Exosporium protein C is a protein from Paenibacillus, and the chain used here may be just one of its domains. The site lay across a face of β-strands and the loops beside them, where aromatic and aliphatic side chains mingled with polar ones.

Target sequence: MRTIIDFGKSLPTSFSQSASLSVISVPDSMILGQFGVNVGTNGSVQLQATVGLQNSGISASDVILTIKRNGMNIYMIRSSSPVDHLFDAVSIAYVDTGIPAGYTAYALTVSSISSVNPPSVIGPIIFSGLSIV

Starting binder, a 78-residue minibinder: MTQDELYAAFVEHLRNGVVDVDASLEILPDDDDDVLRVRRTHSFTFRNGTRFAINFTYRFDDNDPDSVETVISYERLN

Predicted structure:
């Protein structure tokens, strides 16, 4: 029988209107959110994220979203949008396993494949994790 | 509305700006003691008062630990 032992989330306390953050190109990345959770012996962490993007409207957009555990990449997805999709929301659901017991830090990062006409993060930015044994 | 229509509506509302976000969870009932069903919800309030949710529904089965079933669904809240 699995048991929930902890829950962590990274939510902004408030949003500013019309704020946008141009996505940095590979090999660099920008941190969108961070949180920590306590992980039990033989535990797992159910990770979720939602990121709102505004595309350039000039070229197709191609971003990499990465989840890091204690600085190590554990999950990466590539999200592509054609030029006619001005707004996107990218959602991640991933279950992390094989985790040493103890307090574990997670980070969500984003990078643009191209430095030319990158998309912008306009929000929402939600990143959370549920620790289960 | 279909899930495709709900997604399209949610994305269209991104232009309005998000003024509140939350992440919550609900343990769903299941008769099987070896199964844990969890719904994790990301909810959003846009500047115009419209609210949406993205639901992540997980099913964990102790008898099949490699088989985690995950469903993502979209919902208009108001």
């Amino acid at each position: 029988m699995r048991t929930i032992i902890d829950f962590g989330k990274s939510l902004p306390t408030s949003f500013s209107q019309s704020a946008s953050l141009s996505v940095i190109s590979v090999p660099d990345s920008m941190i969108l959110g961070q949180f920590g959770v306590n992980v039990g012996t033989n535990g797992s962490v159910q990770l979720q994220a939602t990121v709102g993007l505004q595309n350039s409207g000039i070229s197709a957009s191609d971003v990499i979203l990465t989840i890091k555990r204690n600085g190590m990449n554990i999950y990466m997805i590539r999200s592509s949008s054609p030029v006619d999709h001005l707004f996107d929301a990218v959602s991640i659901a991933y279950v992390d396993t094989g985790i040493p017991a103890g307090y574990t830090a997670y980070a969500l990062t984003v990078s643009s494949i191209s430095s030319v006409n990158p998309p912008s993060v306009i929000g929402p930015i939600i990143f959370s994790g549920l620790s289960i044994v | 509305m279909t899930q495709d229509e709900l997604y399209a509506a949610f994305v269209e509302h991104l232009r309005n700006g998000v003024v509140d976000v939350d992440a919550s969870l609900e343990i769903l009932p299941d008769d099987d003691d070896d199964v844990l069903r969890v719904r994790r919800t990301h909810s959003f309030t846009f500047r115009n008062g419209t609210r949406f949710a993205i639901n992540f529904t997980y099913r964990f089965d102790d008898n099949d630990p490699d088989s985690v079933e995950t469903v993502i669904s979209y919902e208009r809240l108001n």

The binder met this face with its first helix and a sheet of its own. All structures and statements about binding here came from computation, not experiment. A script chose the changes, making each variant from the running best.

The first variant combined L14N, H42Y and D62G. The binder's Leu14 had rested on target Phe87, His42 had hydrogen-bonded to Thr50 amid Gln48, Ala49 and Ile126, and Asp62 had held the Met1 backbone and paired with Arg2. Predicted binding was reduced. The model could not place the variant reliably, and with three parts of the interface altered, no one change could be blamed.

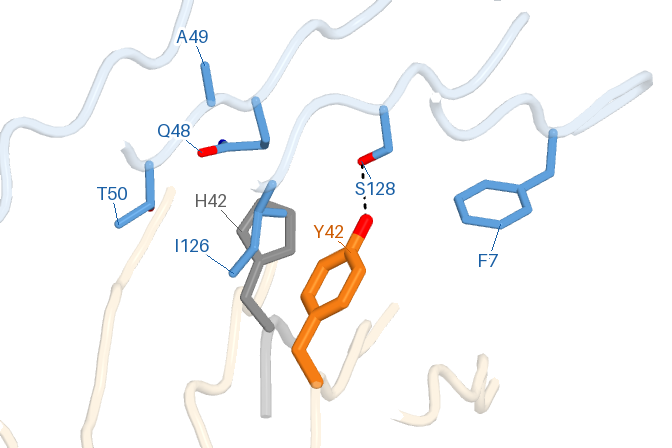
H42Y near target Gln48, Thr50 and Ile126, with the old side chain gray, the new one orange and target residues blue. Throughout, dashed lines are the polar contacts of just the one model drawn; the text counts only contacts that most of the models share.

Next came A23K, S43Q and R47I. Ala23 had grazed target Lys9 and Ile126, Ser43 had grazed Ile126, and Arg47 had lain against Gln17. This variant scored below the starting design, and its position on the target was uncertain. A lysine beside the target's Lys9 may have met charge repulsion.

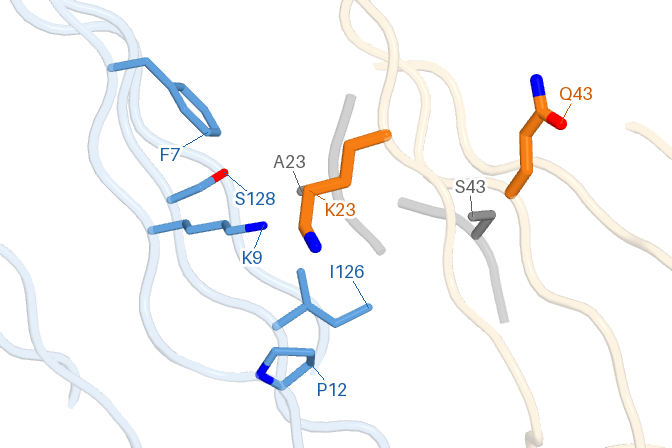
A23K and S43Q near target Phe7, Lys9 and Ile126.

D20G, V21A and I54V each shortened a strand residue. Asp20 had brushed target Phe15, Val21 had contacted Pro12, Phe15 and Ile126, and Ile54 had touched Thr50. Predicted binding was greatly improved, and all three changes entered the running best. Gly20 made no lasting contact, Ala21 kept Ile126, and Val54 only skimmed Thr50 and Ser91. Nearby, the binder's Ala23 gained a backbone hydrogen bond to Lys9. Less bulk may have let the first strand settle closer, although the credit could not be divided.

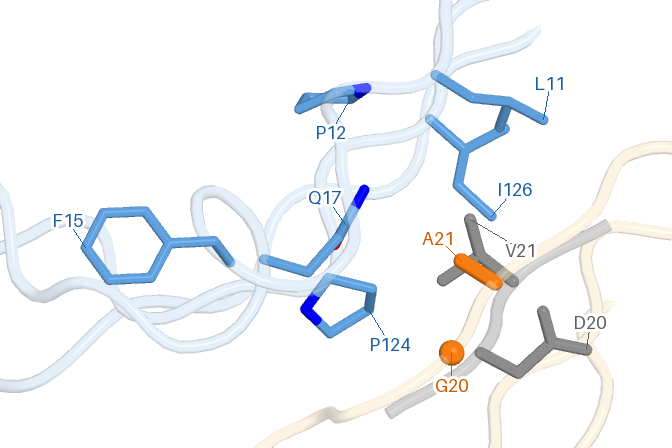
V21A and D20G near target Pro12, Phe15 and Ile126.

Y7A, F10V and L14G trimmed the helix. Tyr7 had hydrogen-bonded to target Asp88 and the Ala89 backbone, Phe10 had covered Ala89 and Pro124, and Leu14 had leaned on Phe87 and Asp88. By the model, this variant was far less likely to bind. Ala7 and Gly14 lost hold of the target, and Val10 retained only Pro124. The helix probably needed its larger side chains to reach this patch, and glycine also tends to destabilize helices.

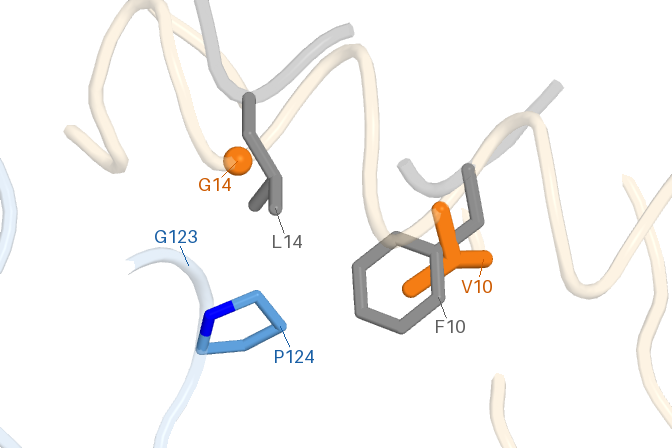
L14G and F10V near target Gly123 and Pro124, with the old binder laid onto the new pose.

Another variant carried L14P, F56E and D62V. Leu14 had contacted target Phe87 and Asp88, Phe56 had lain over Gln48 and Ala93, and Asp62 had bonded to the backbone of Met1 and Arg2. It scored far below the running best and yielded no dependable complex. Proline disrupts helices, a buried glutamate is costly, and valine has no side-chain hydrogen bonds to offer, so any of them could have contributed.

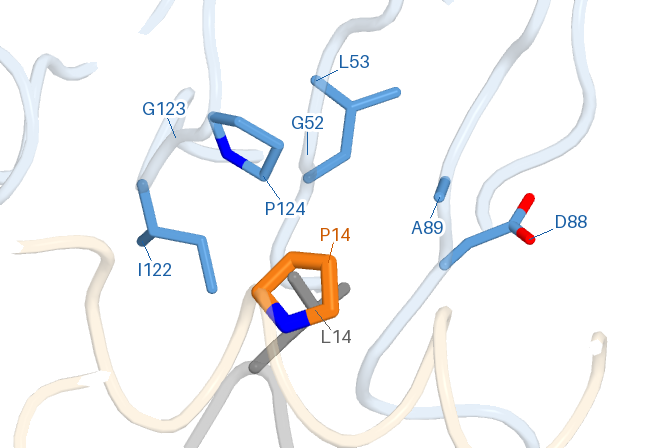
L14P near target Asp88, Ala89 and Pro124, with the variant laid onto the earlier design's pose.

Y7E, A21M and R40E were tried together. Tyr7 had bonded to target Asp88 and Ala89, and Ala21 had sat on Ile126. Arg40 had stretched past Gln48 and Leu130, hydrogen-bonding to the Gly8 and Gly129 backbones. The set was expected to hurt badly. Glu7 made no stable contact, Met21 merely brushed the target, and Glu40 met Phe7 and bonded to Ser128. The salt bridge from binder Asp22 to Lys9 also disappeared. Repulsion from Asp88 and crowding of the first strand were both plausible causes.

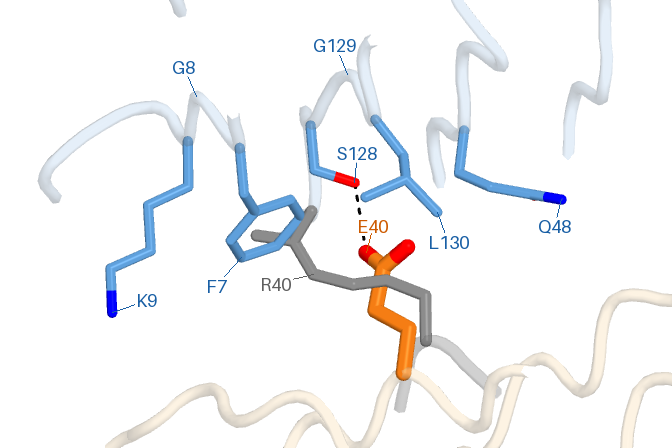
R40E near target Phe7, Gln48, Ser128 and Leu130.

A23L, V54A and Y58I altered the sheet. Ala23 had made its backbone bond to target Lys9, Val54 had skimmed Thr50 and Ser91, and Tyr58 had contacted Gln46, Gln48 and Leu130, hydrogen-bonding to Gln48. Predicted binding was reduced. Leu23 touched Phe7, Lys9 and Ile126 but lacked the backbone bond, Ala54 fell out of contact, and Ile58 kept only Gln46. Asp22 again lost its salt bridge. The added nonpolar contact apparently did not repay these losses.

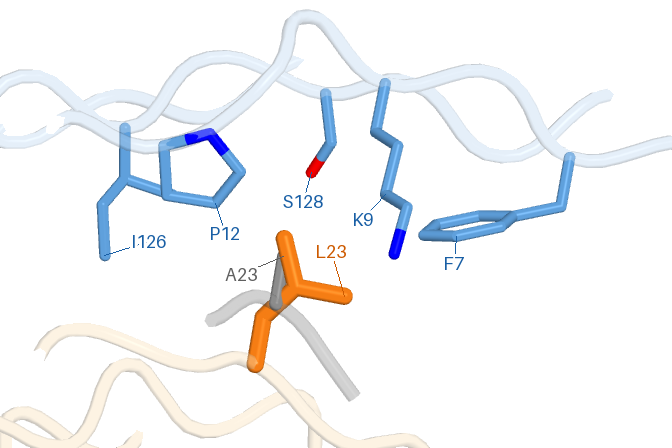
A23L near target Phe7, Lys9 and Ile126.

D22L, made alone, replaced the aspartate that had paired with target Lys9. The variant was less likely to bind, by the model. Leu22 only grazed Ile126, and the neighboring Ala23 lost its backbone bond to Lys9. This suggested that the charge pair also helped hold the strand in place.

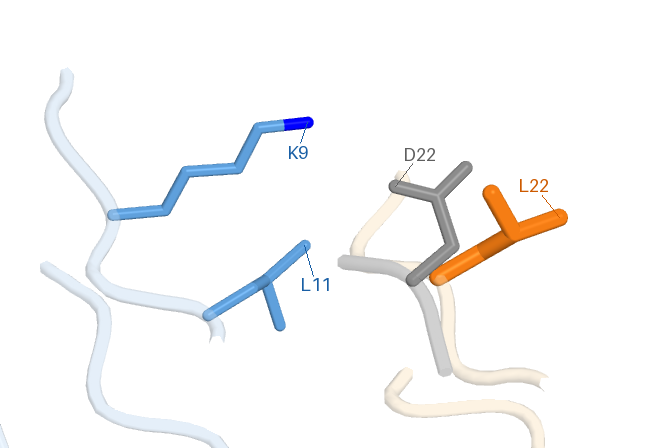
D22L beside target Lys9 and Leu11.

Y74F removed the hydroxyl from a fourth-strand tyrosine that had lightly touched target Ser91. Predicted binding was essentially unchanged, and the change was not kept. Phe74 made the same faint contact, so the hydroxyl seemed to contribute little.

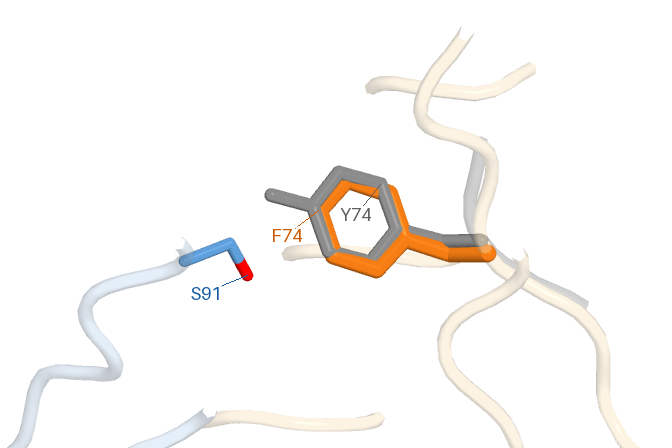
Y74F beside target Ser91.

V18S changed a loop valine that had nestled against target Gly123 and Pro124. It scored below the running best. Ser18 kept only a glancing contact with Pro124. A proline ring offers a nonpolar surface, which a small polar side chain probably covered less well.

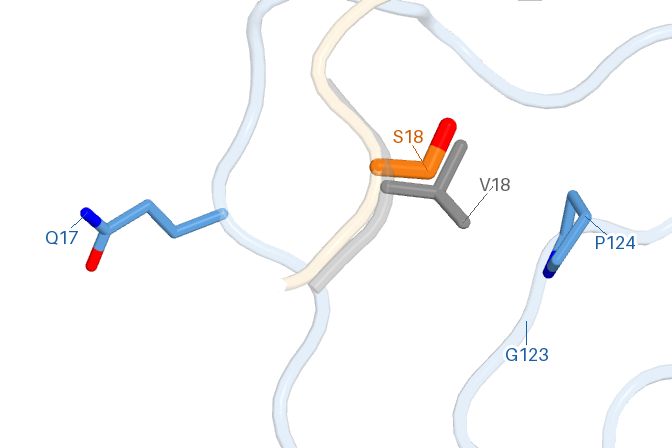
V18S near target Gln17, Gly123 and Pro124.

V18S then appeared with T70R and Y74W. Val18 had covered target Gly123 and Pro124, while Thr70 and Tyr74 had just reached Ala93 and Ser91, respectively. Predicted binding was sharply reduced. Ser18 skimmed Ser16, Gln17 and Pro124, Arg70 brushed Ala93 and Val95, and Trp74 hardly met Ser91. The drop exceeded that of V18S alone, implicating one or both larger residues, though their light contacts did not show why.

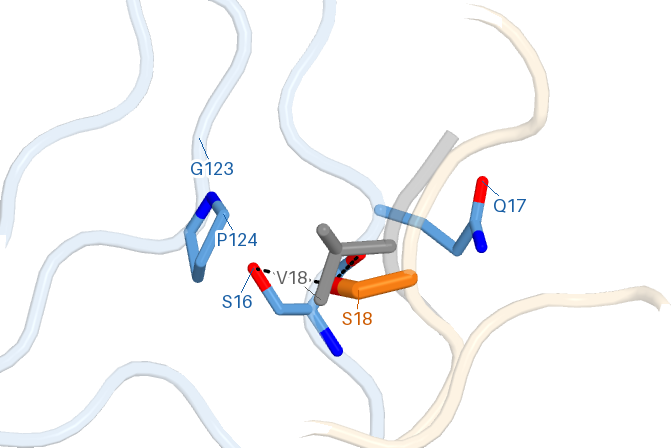
V18S near target Ser16, Gln17, Gly123 and Pro124.

D22F put an aromatic ring in place of the acidic partner of target Lys9. This change was expected to hurt greatly. Phe22 made only marginal contact with Leu11 and Ile126, and Ala23 lost both its backbone bond and its packing against Lys9. As with leucine, a nonpolar group could not replace the salt bridge, and the bigger ring may have displaced the strand further.

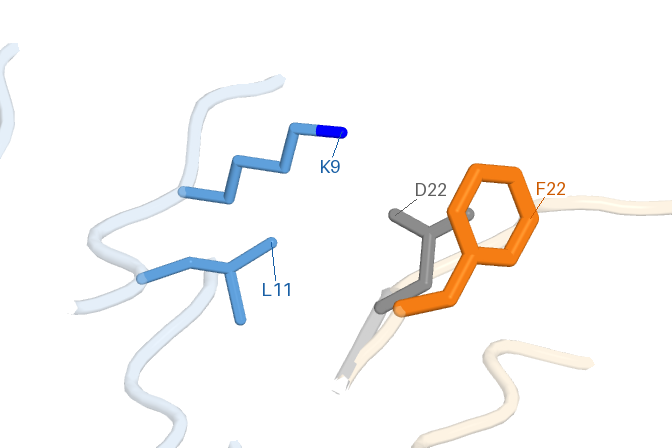
D22F beside target Lys9 and Leu11.

F60M exchanged a ring that had contacted target Arg2, Gln46 and Ile132 for a flexible chain. The variant scored about level with the running best, which retained Phe60. Met60 still reached Arg2 and Ile132, suggesting that nonpolar bulk mattered more here than aromaticity.

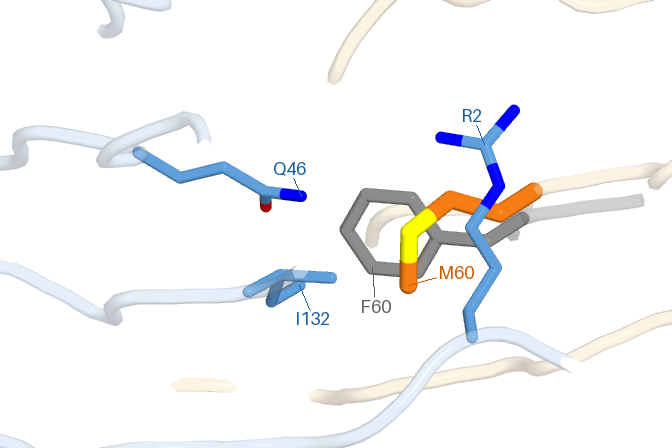
F60M among target Arg2, Gln46 and Ile132.

L36Y, P65Q and V68Q followed. Leu36 had lain against target Arg2, Pro65 had made a backbone hydrogen bond to that residue, and Val68 had brushed Gln46. The model made this variant much less likely to bind. Tyr36 still met Arg2, but Gln65 lost contact and Gln68 only grazed Val95. The binder's Leu25 and Val38 also came away from Ile4. Losing the rigid proline or enlarging residue 36 may have loosened the fit around the target's N-terminus.

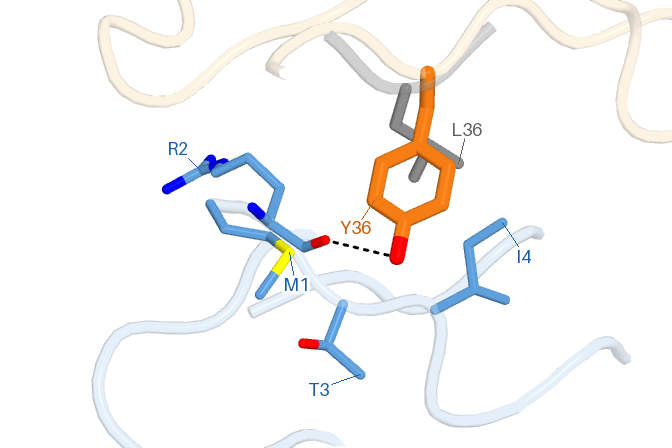
L36Y near target Met1, Arg2 and Ile4.

V11I, D22E and F56L each kept the chemical class of the original. Val11 had touched target Phe87 and Asp88, Asp22 had paired with Lys9, and Phe56 had covered Gln48 and Ala93. The variant scored far below the running best, with no trustworthy placement on the target. Side-chain length and shape may therefore have mattered at one or more of these positions.

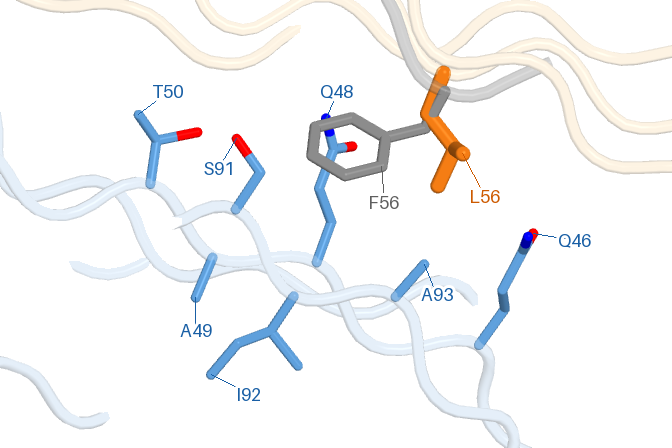
F56L near target Gln48, Ser91 and Ala93.

R40V shortened the second-strand arginine that had contacted target Gln48 and Leu130 and bonded to the Gly8 and Gly129 backbones. Predicted binding was improved, and the variant became the running best. Val40 fitted against Phe7 and Gln48, while the binder's Ala23, Val38 and Phe56 gained contact with Phe7, Leu130 and Ser91, respectively. Arginine's hydrogen bonds had shifted from variant to variant and may not have repaid the cost of burying its charge. Valine, unlike arginine or glutamate, brought no charge and also favors β-strands.

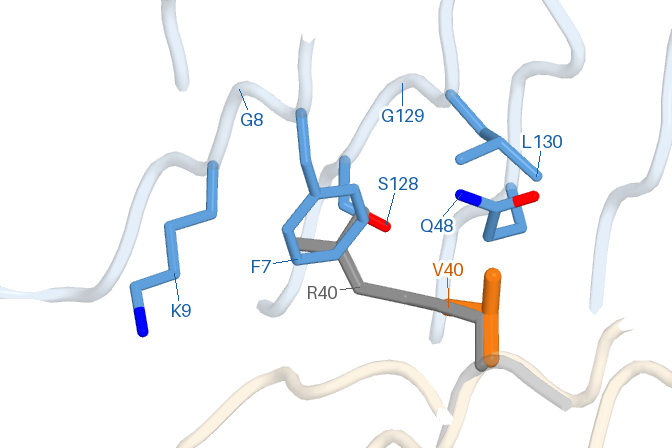
R40V near target Phe7, Gln48 and Leu130.

The best design overall carried D20G, V21A, R40V and I54V. It scored far above the start, and its modelled interface was confident.

Final sequence: MTQDELYAAFVEHLRNGVVGADASLEILPDDDDDVLRVRVTHSFTFRNGTRFAVNFTYRFDDNDPDSVETVISYERLN

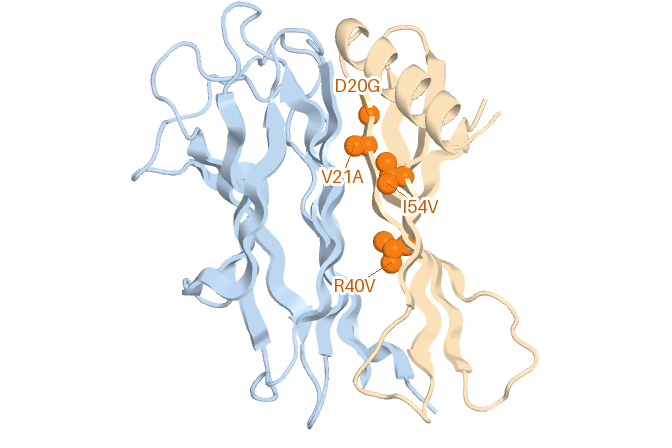
The final complex, with the target pale blue, the binder pale orange and side chains that differ from the start as orange spheres.

The predictions favored a binder whose first strand lay close to target Lys9, with aspartate at position 22 for the salt bridge and a backbone bond from Ala23. They preferred valine to arginine at position 40, facing target Phe7, and valine to serine at 18, facing Pro124. Small residues at 20, 21 and 54 were favored as a group. Position 60 accepted phenylalanine or methionine, and position 74 tyrosine or phenylalanine.

Other preferences rested on combined changes and were less certain. These included the binder's Tyr7, Phe10, Val11 and Leu14 around target Phe87, Asp88 and Ala89; its His42, Phe56 and Tyr58 around target Gln48; and its Asp62 and Pro65 at the target's N-terminus. By the model, the things to avoid were nonpolar replacements for Asp22, a small polar residue at 18 and, more tentatively, extra bulk at 21 or 23 and a trimmed or broken helix face.